Scientist: How does a small helical protein grip a surface where aromatic rings lie among lysines and arginines? That is the problem posed by our target, a Restriction system protein Mrr-like N-terminal domain-containing protein from the Bacteroidota/Chlorobiota group.

The target sequence is MHQELPKFHETFNPILEILSNGEVIHTRVMQKRVIEKYYAHLPKELLEETTKSGENLINNRIAWGKSYLKKGGYIHYPSRGNVQITEKGIAQKNTFKFK

The starting 90-residue minibinder is QEEEEDEYELMDKLYSKAAKFLKKKLKENGIKADYEVISEVIFEALVEVSPEDLEAALADPSPILEEIYKKAVKELAPDINKYKEEKKSQ

Backbone model:
Amino acid sequence: MHQELPKFHETFNPILEILSNGEVIHTRVMQKRVIEKYYAHLPKELLEETTKSGENLINNRIAWGKSYLKKGGYIHYPSRGNVQITEKGIAQKNTFKFK
Amino acid sequence: QEEEEDEYELMDKLYSKAAKFLKKKLKENGIKADYEVISEVIFEALVEVSPEDLEAALADPSPILEEIYKKAVKELAPDINKYKEEKKSQ
């Protein structure tokens, strides 16, 4: 079985679940929790892979997912670097088709 | 082989180009910014690019790169002014 990093839309439900308690958390904390709960089984090589600019690739995939969720109104940024689920996000939890 | 992986490759290339540009431009102007500001500004701009426009944006990225820089400077304006004043007084 071939293991691969998640596509950004596959991160939607994981992100909403991590944020589901309504807590305001920093993006890096959210990314760490998403990886720990949903992607810790992946090989270390995949988890450590970087983009050409030196960014951690799985963190970038989660950041794309976060940014699309914000555009859709499922999360918002109460302050610089922080994220929080919205009421729309709570209603959408676990119902994106790409899980 | 035109699948979702091709779009990811274009998205990653565009992000990398924007990150390199923004880091260089901020450094040239003496602006210190953490990766969170850089990353957030880039992603907010890039999610507005539709999938069919990714190749065109990568081929001529100047408009989106300039938008990203303007937004970054706006987000950092209080920090920039404070940093410059502290250097002058020291």

Colleague: It has to cover nonpolar surface without stranding charges away from water. Every structure and outcome we discuss is computed, not measured. Each variant is built on, and compared with, the best design so far, which we call the template.

Scientist: Is the variant with V47A, E48N and E75D a poorer binder than the template?

Colleague: Yes, it is predicted to be far poorer. In the binder's helix 2, V47 nestles against target W64, S67, Y68 and K71; alanine keeps only the S67 contact and a backbone hydrogen bond to K71. N48 loses the salt bridge to target K71, and D75, in helix 4, loses a backbone hydrogen bond to target R80. Any of these losses could contribute.

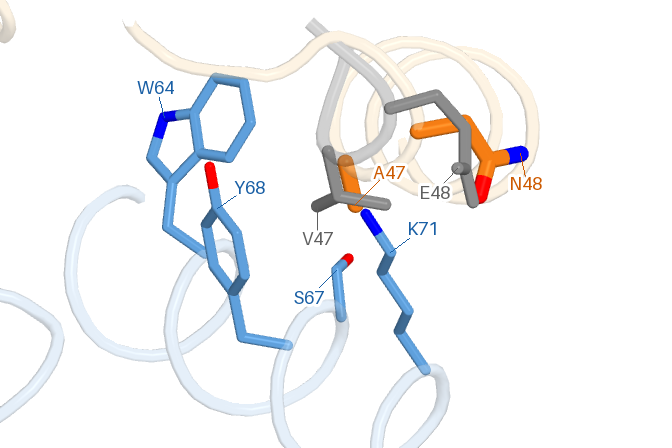
V47A and E48N beside target W64, S67, Y68 and K71, with old side chains gray, new ones orange and target residues blue. Throughout, dashed lines are the polar contacts of just the one model drawn; the text follows the consensus of the predictions, so the two can differ.

Scientist: Does binding survive Y15M, E36T and F43Y intact?

Colleague: No, predicted binding weakens. In helix 1, methionine gives up the tyrosine's packing against target E55 and N60. In helix 2, neutral T36 cannot keep the salt bridge to target R28, while Y43 retains target A63 and W64 and adds S67. The losses seem to outweigh that gain.

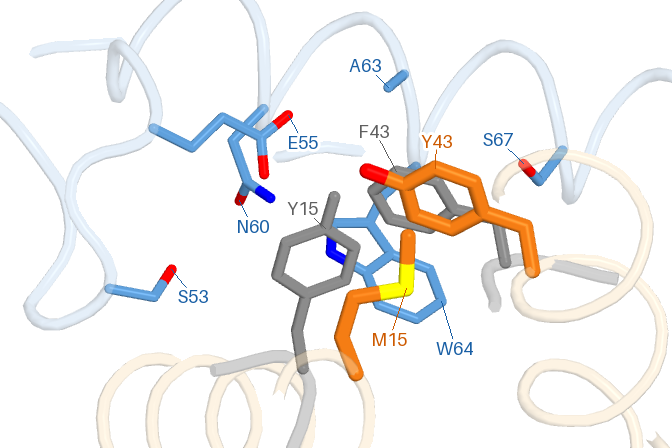
F43Y and Y15M with target E55, N60, A63, W64 and S67.

Scientist: Are Y15V and V47W likely to harm binding?

Colleague: Yes, the predicted harm is large. The variant cannot be placed reliably on the target, so its contacts are unknown. Tryptophan may be too bulky for the valine's niche by target W64 and Y68, and V15 too short to reach target E55.

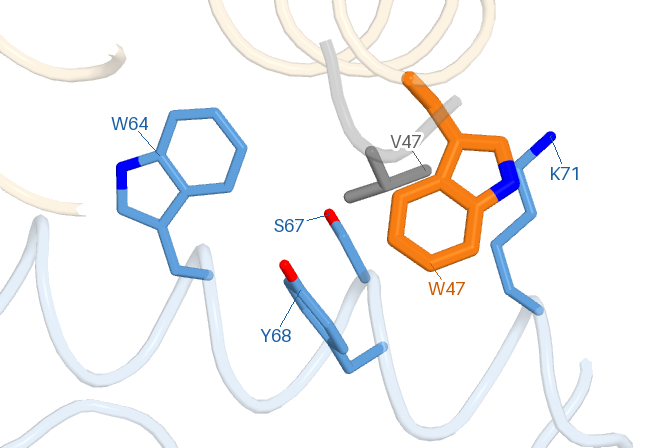
V47W with target W64, S67, Y68 and K71.

Scientist: Tighter or looser binding after E4L, L46K and E48D?

Colleague: Far looser, by prediction, with no trustworthy bound arrangement. Binder E4, in a loop, only grazes target K7 and H9 in the template, whereas L46 rests on target W64 and E48 pairs with target K71. Adding positive charge near a basic surface while shortening an acid plausibly hurts.

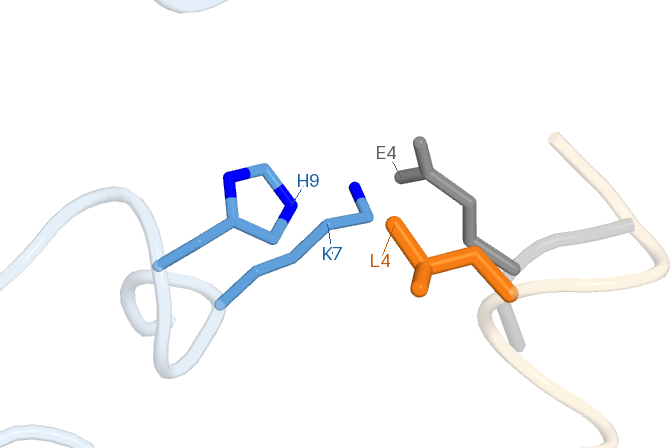
E4L near target K7 and H9.

Scientist: Evaluate Y35M: better binder, worse binder, or equivalent?

Colleague: Equivalent in the prediction, so the template stays. The helix 2 tyrosine leans on target R28, while methionine finds no lasting partner. Elsewhere, binder E40 gains a salt bridge to target K66 and binder K23 loses its bridge to target E55. The ring appears dispensable.

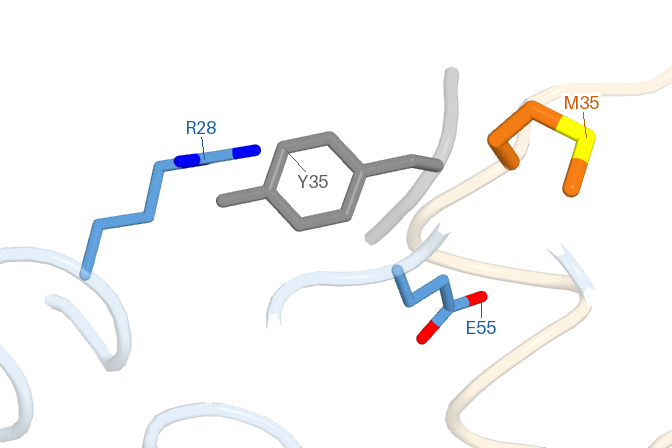
Y35M with target R28 and E55.

Scientist: Is the variant with Y15T, S16W and E44Y a poorer binder?

Colleague: Yes, it is expected to be much poorer, and its position on the target is uncertain. It removes the ring lying against target E55 and N60. It also adds bulk where binder S16 skirts the target's T51 to S53 loop and binder E44 brushes target K70 and Y77. Crowding is one possible cause.

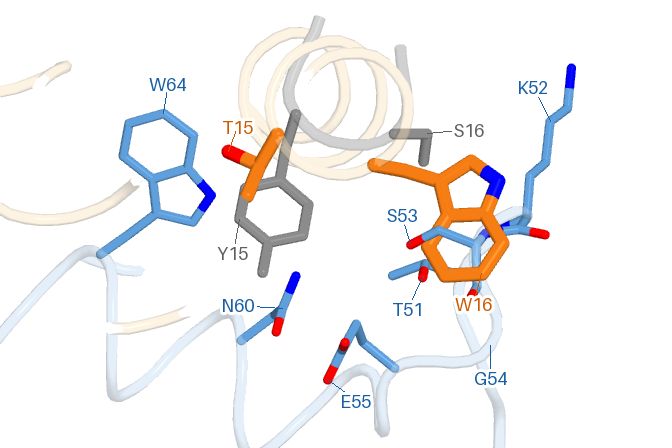
Y15T and S16W, laid onto the earlier design's pose, with target T51 to E55, N60 and W64.

Scientist: Does binding survive D12E intact?

Colleague: Yes, and predicted binding improves. In helix 1, aspartate hardly reaches target L57 and W64. Glutamate is one methylene longer and forms a salt bridge with target R61, so reach seems to be the difference. Binder S16 also gains a hydrogen bond to target S53, although binder Y35 leaves target R28. This becomes the template.

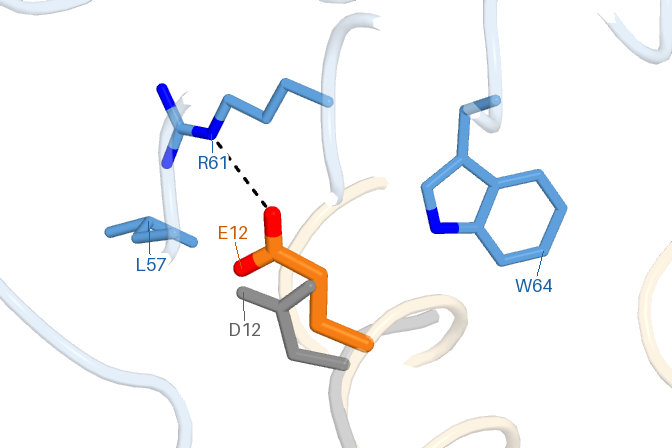
D12E with target L57, R61 and W64.

Scientist: Are Y8M, E36D and I38V likely to be harmful?

Colleague: No, they are predicted to help, and all three carry forward. In helix 1, M8 keeps target K7 and F8 but exchanges H9 for R61. D36 preserves the salt bridge to target R28, hydrogen bonds to H26 and touches G81. Position 38, in helix 2, has no regular target contact either way. This variant alone cannot apportion the credit.

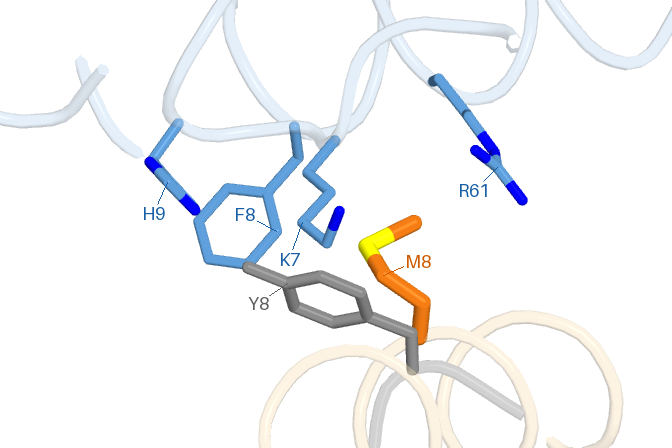
Y8M with target K7, F8, H9 and R61.

Scientist: Tighter or looser after the reversal M8Y?

Colleague: Looser, as modelled. Tyrosine recovers its hydrogen bond to target H9 but gives up packing against R61, and binder E12 slips off target L57. This isolates position 8, so methionine does contribute, perhaps because a flexible chain fits between target F8 and R61 better than a rigid ring.

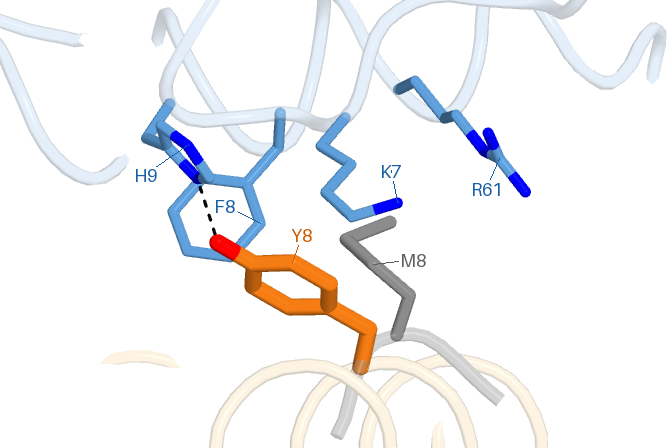
M8Y with target K7, F8, H9 and R61.

Scientist: Evaluate F43R: better, worse, or equivalent?

Colleague: A worse binder, by prediction. In helix 2, phenylalanine covers target A63, W64 and S67. Arginine keeps the first two and forms a salt bridge with target E55, but helix 1 contacts rearrange: binder M8 trades target K7 and R61 for W64, and binder M11 loses target F8. The new charge pair apparently does not repay the disturbed packing.

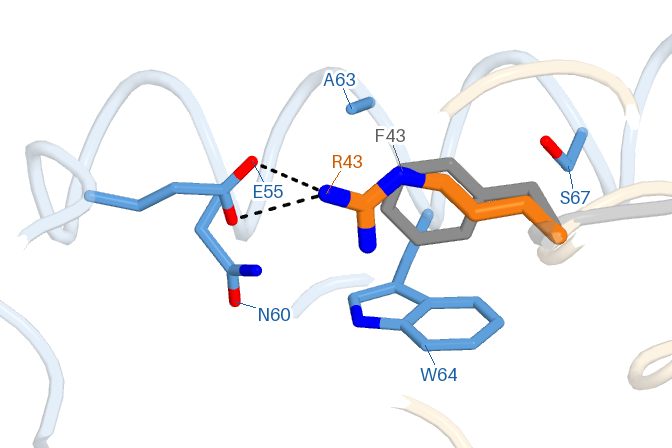
F43R with target E55, N60, A63, W64 and S67.

Scientist: Is the N81A variant a poorer binder than the template?

Colleague: No, it is computed to be equivalent, and is not kept. Neither residue at this helix 4 position engages the target, which probably explains the indifference.

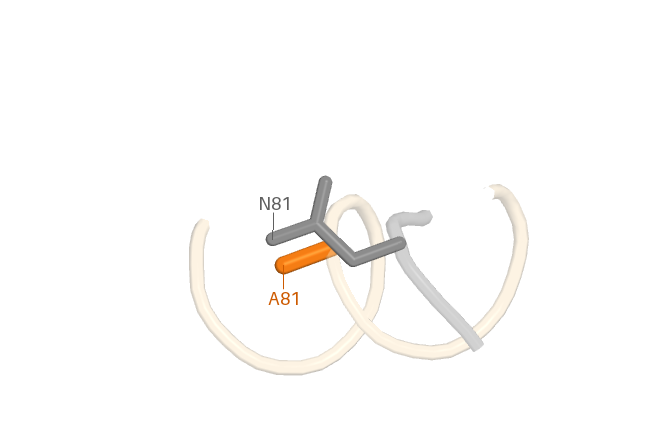
N81A, with no target residue close enough to draw.

Scientist: Does binding survive E48M intact?

Colleague: Yes, intact in the prediction, though the template keeps E48. Methionine loses the salt bridge to target K71 but still lies against that lysine. Packing may suffice here, since exposed salt bridges often add little in competition with water.

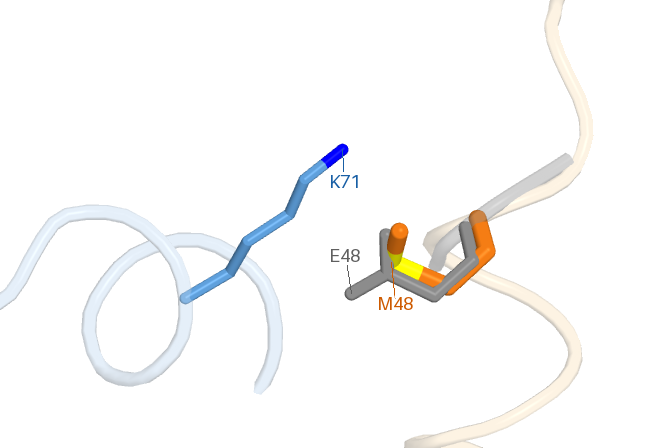
E48M beside target K71.

Scientist: Is L76R likely to harm binding?

Colleague: No, it is expected to be neutral. The helix 4 leucine has no stable target contact, and arginine only skims target R80, presumably too loosely for the like charges to matter. L76 stays.

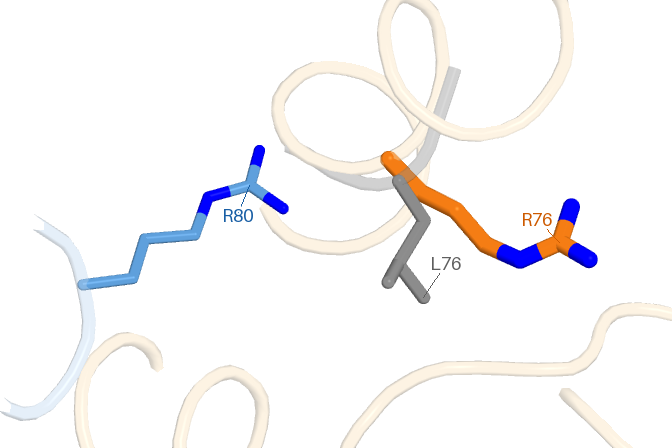
L76R near target R80.

Scientist: Tighter or looser after E40Q?

Colleague: Neither, really, as modelled. The helix 2 glutamate hydrogen bonds to the backbone of target G81, while glutamine settles against target Y77 instead. That looks like an even trade, and the template is unchanged.

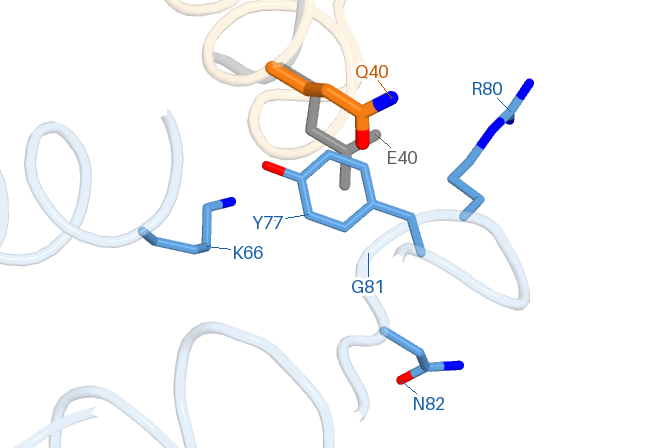
E40Q with target K66, Y77, R80, G81 and N82.

Scientist: Evaluate Y15K with F43V: better, worse, or equivalent?

Colleague: Predicted binding is far worse. K15 makes a salt bridge to target E55, hydrogen bonds to N60 and touches W64, but V43 loses target A63 and S67, keeping only W64. Binder M8 and M11 shift contacts just as with F43R. Polar gains again seem unable to replace the ring's packing, though neither replacement is isolated here.

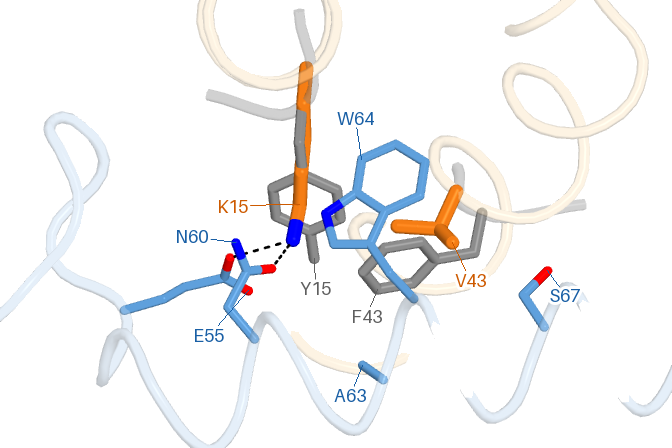
F43V and Y15K with target E55, N60, A63, W64 and S67.

Scientist: Is the E75A variant a poorer binder?

Colleague: No, it is predicted to be equivalent, and E75 remains. Alanine drops the salt bridge to target R80 but preserves the backbone hydrogen bond to it, suggesting that this helix 4 charge is optional.

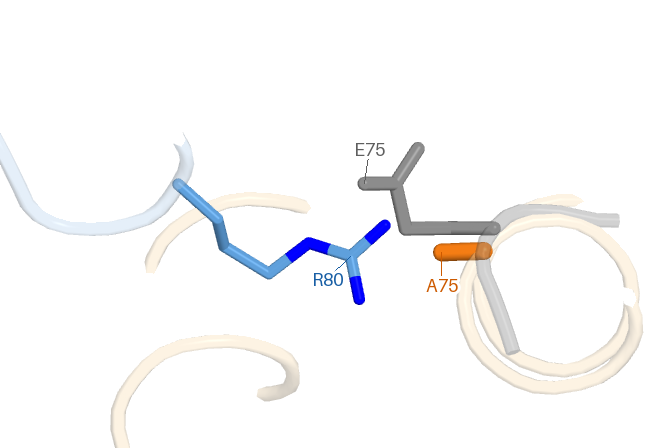
E75A beside target R80.

Scientist: Does binding survive E4Q and D79V intact?

Colleague: Yes, and computed binding improves, so both enter the template. In the binder's loop, Q4 lets go of target K7 and H9, and in helix 4, V79 loses the salt bridge to target R80. Binder E44 now pairs with R80. That change of partner might help, but the contacts, mostly losses, do not clearly explain the gain.

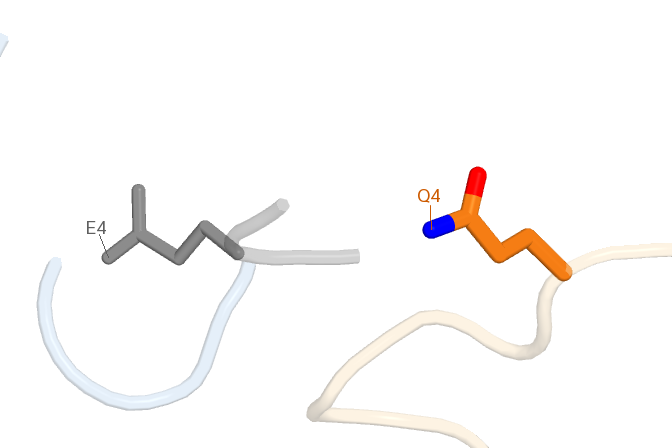
E4Q, with the old binder laid onto the new pose and no target residue close enough to draw.

Scientist: Are E5Q, M8Y and F43R likely to be harmful?

Colleague: Yes, predicted binding falls. The loop residue Q5 touches target K7, Y8 hydrogen bonds to target N60 and R61, and R43 pairs with target E55 while leaving S67. Binder E12, however, loses its bridge to target R61 and sits near the like charge of E55, and binder M11 loses target F8. M8Y and F43R are each unfavorable alone, making them the likely causes.

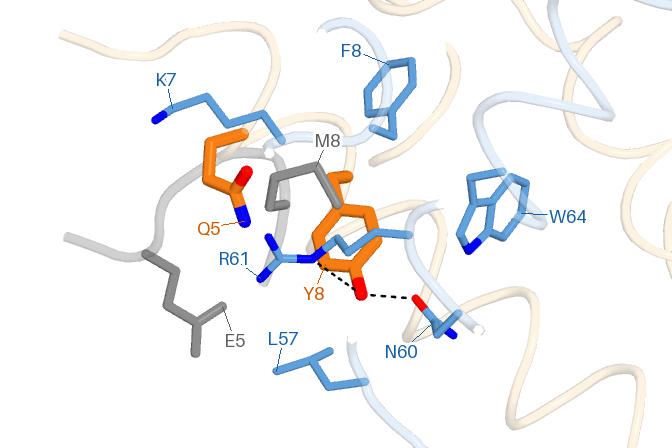
M8Y and E5Q with target K7, F8, L57, N60, R61 and W64.

Scientist: Which design comes out best overall?

Colleague: The one carrying E4Q, Y8M, D12E, E36D, I38V and D79V. It has a confidently modelled interface and is predicted to bind far better than the start.

Its sequence is QEEQEDEMELMEKLYSKAAKFLKKKLKENGIKADYDVVSEVIFEALVEVSPEDLEAALADPSPILEEIYKKAVKELAPVINKYKEEKKSQ

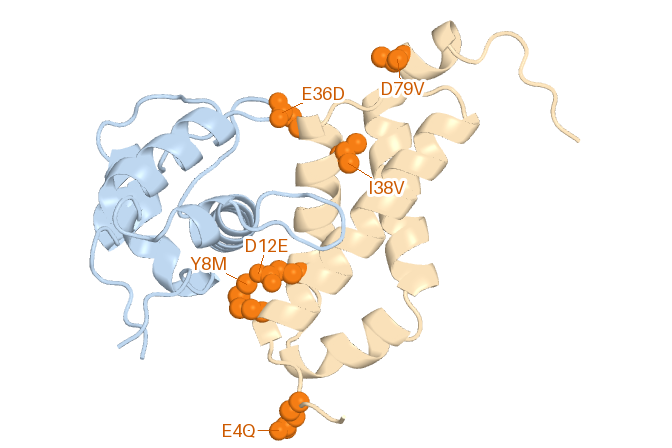
The whole final complex, with the target pale blue, the binder pale orange and side chains that differ from the start as orange spheres.

Scientist: So what does this target want from a binder?

Colleague: The predictions favor a nonpolar core around target W64, made of binder M11, F43, L46 and V47, with flexible M8 against target F8 and R61. Around that core they favor acids that reach basic partners: binder E12 to target R61, and binder E40 and E44 toward target R80. Binder S16 and D36 add hydrogen bonds to target S53 and H26, respectively.

Single replacements support methionine at 8, glutamate at 12 and phenylalanine at 43, whereas the case for keeping Y15, L46 and V47 rests on combined changes. The charges at binder 40, 48 and 75 each appear expendable individually. The predictions argue against trading core packing for salt bridges and, less certainly, against resizing V47, charging position 46 or putting large rings at 16 and 44.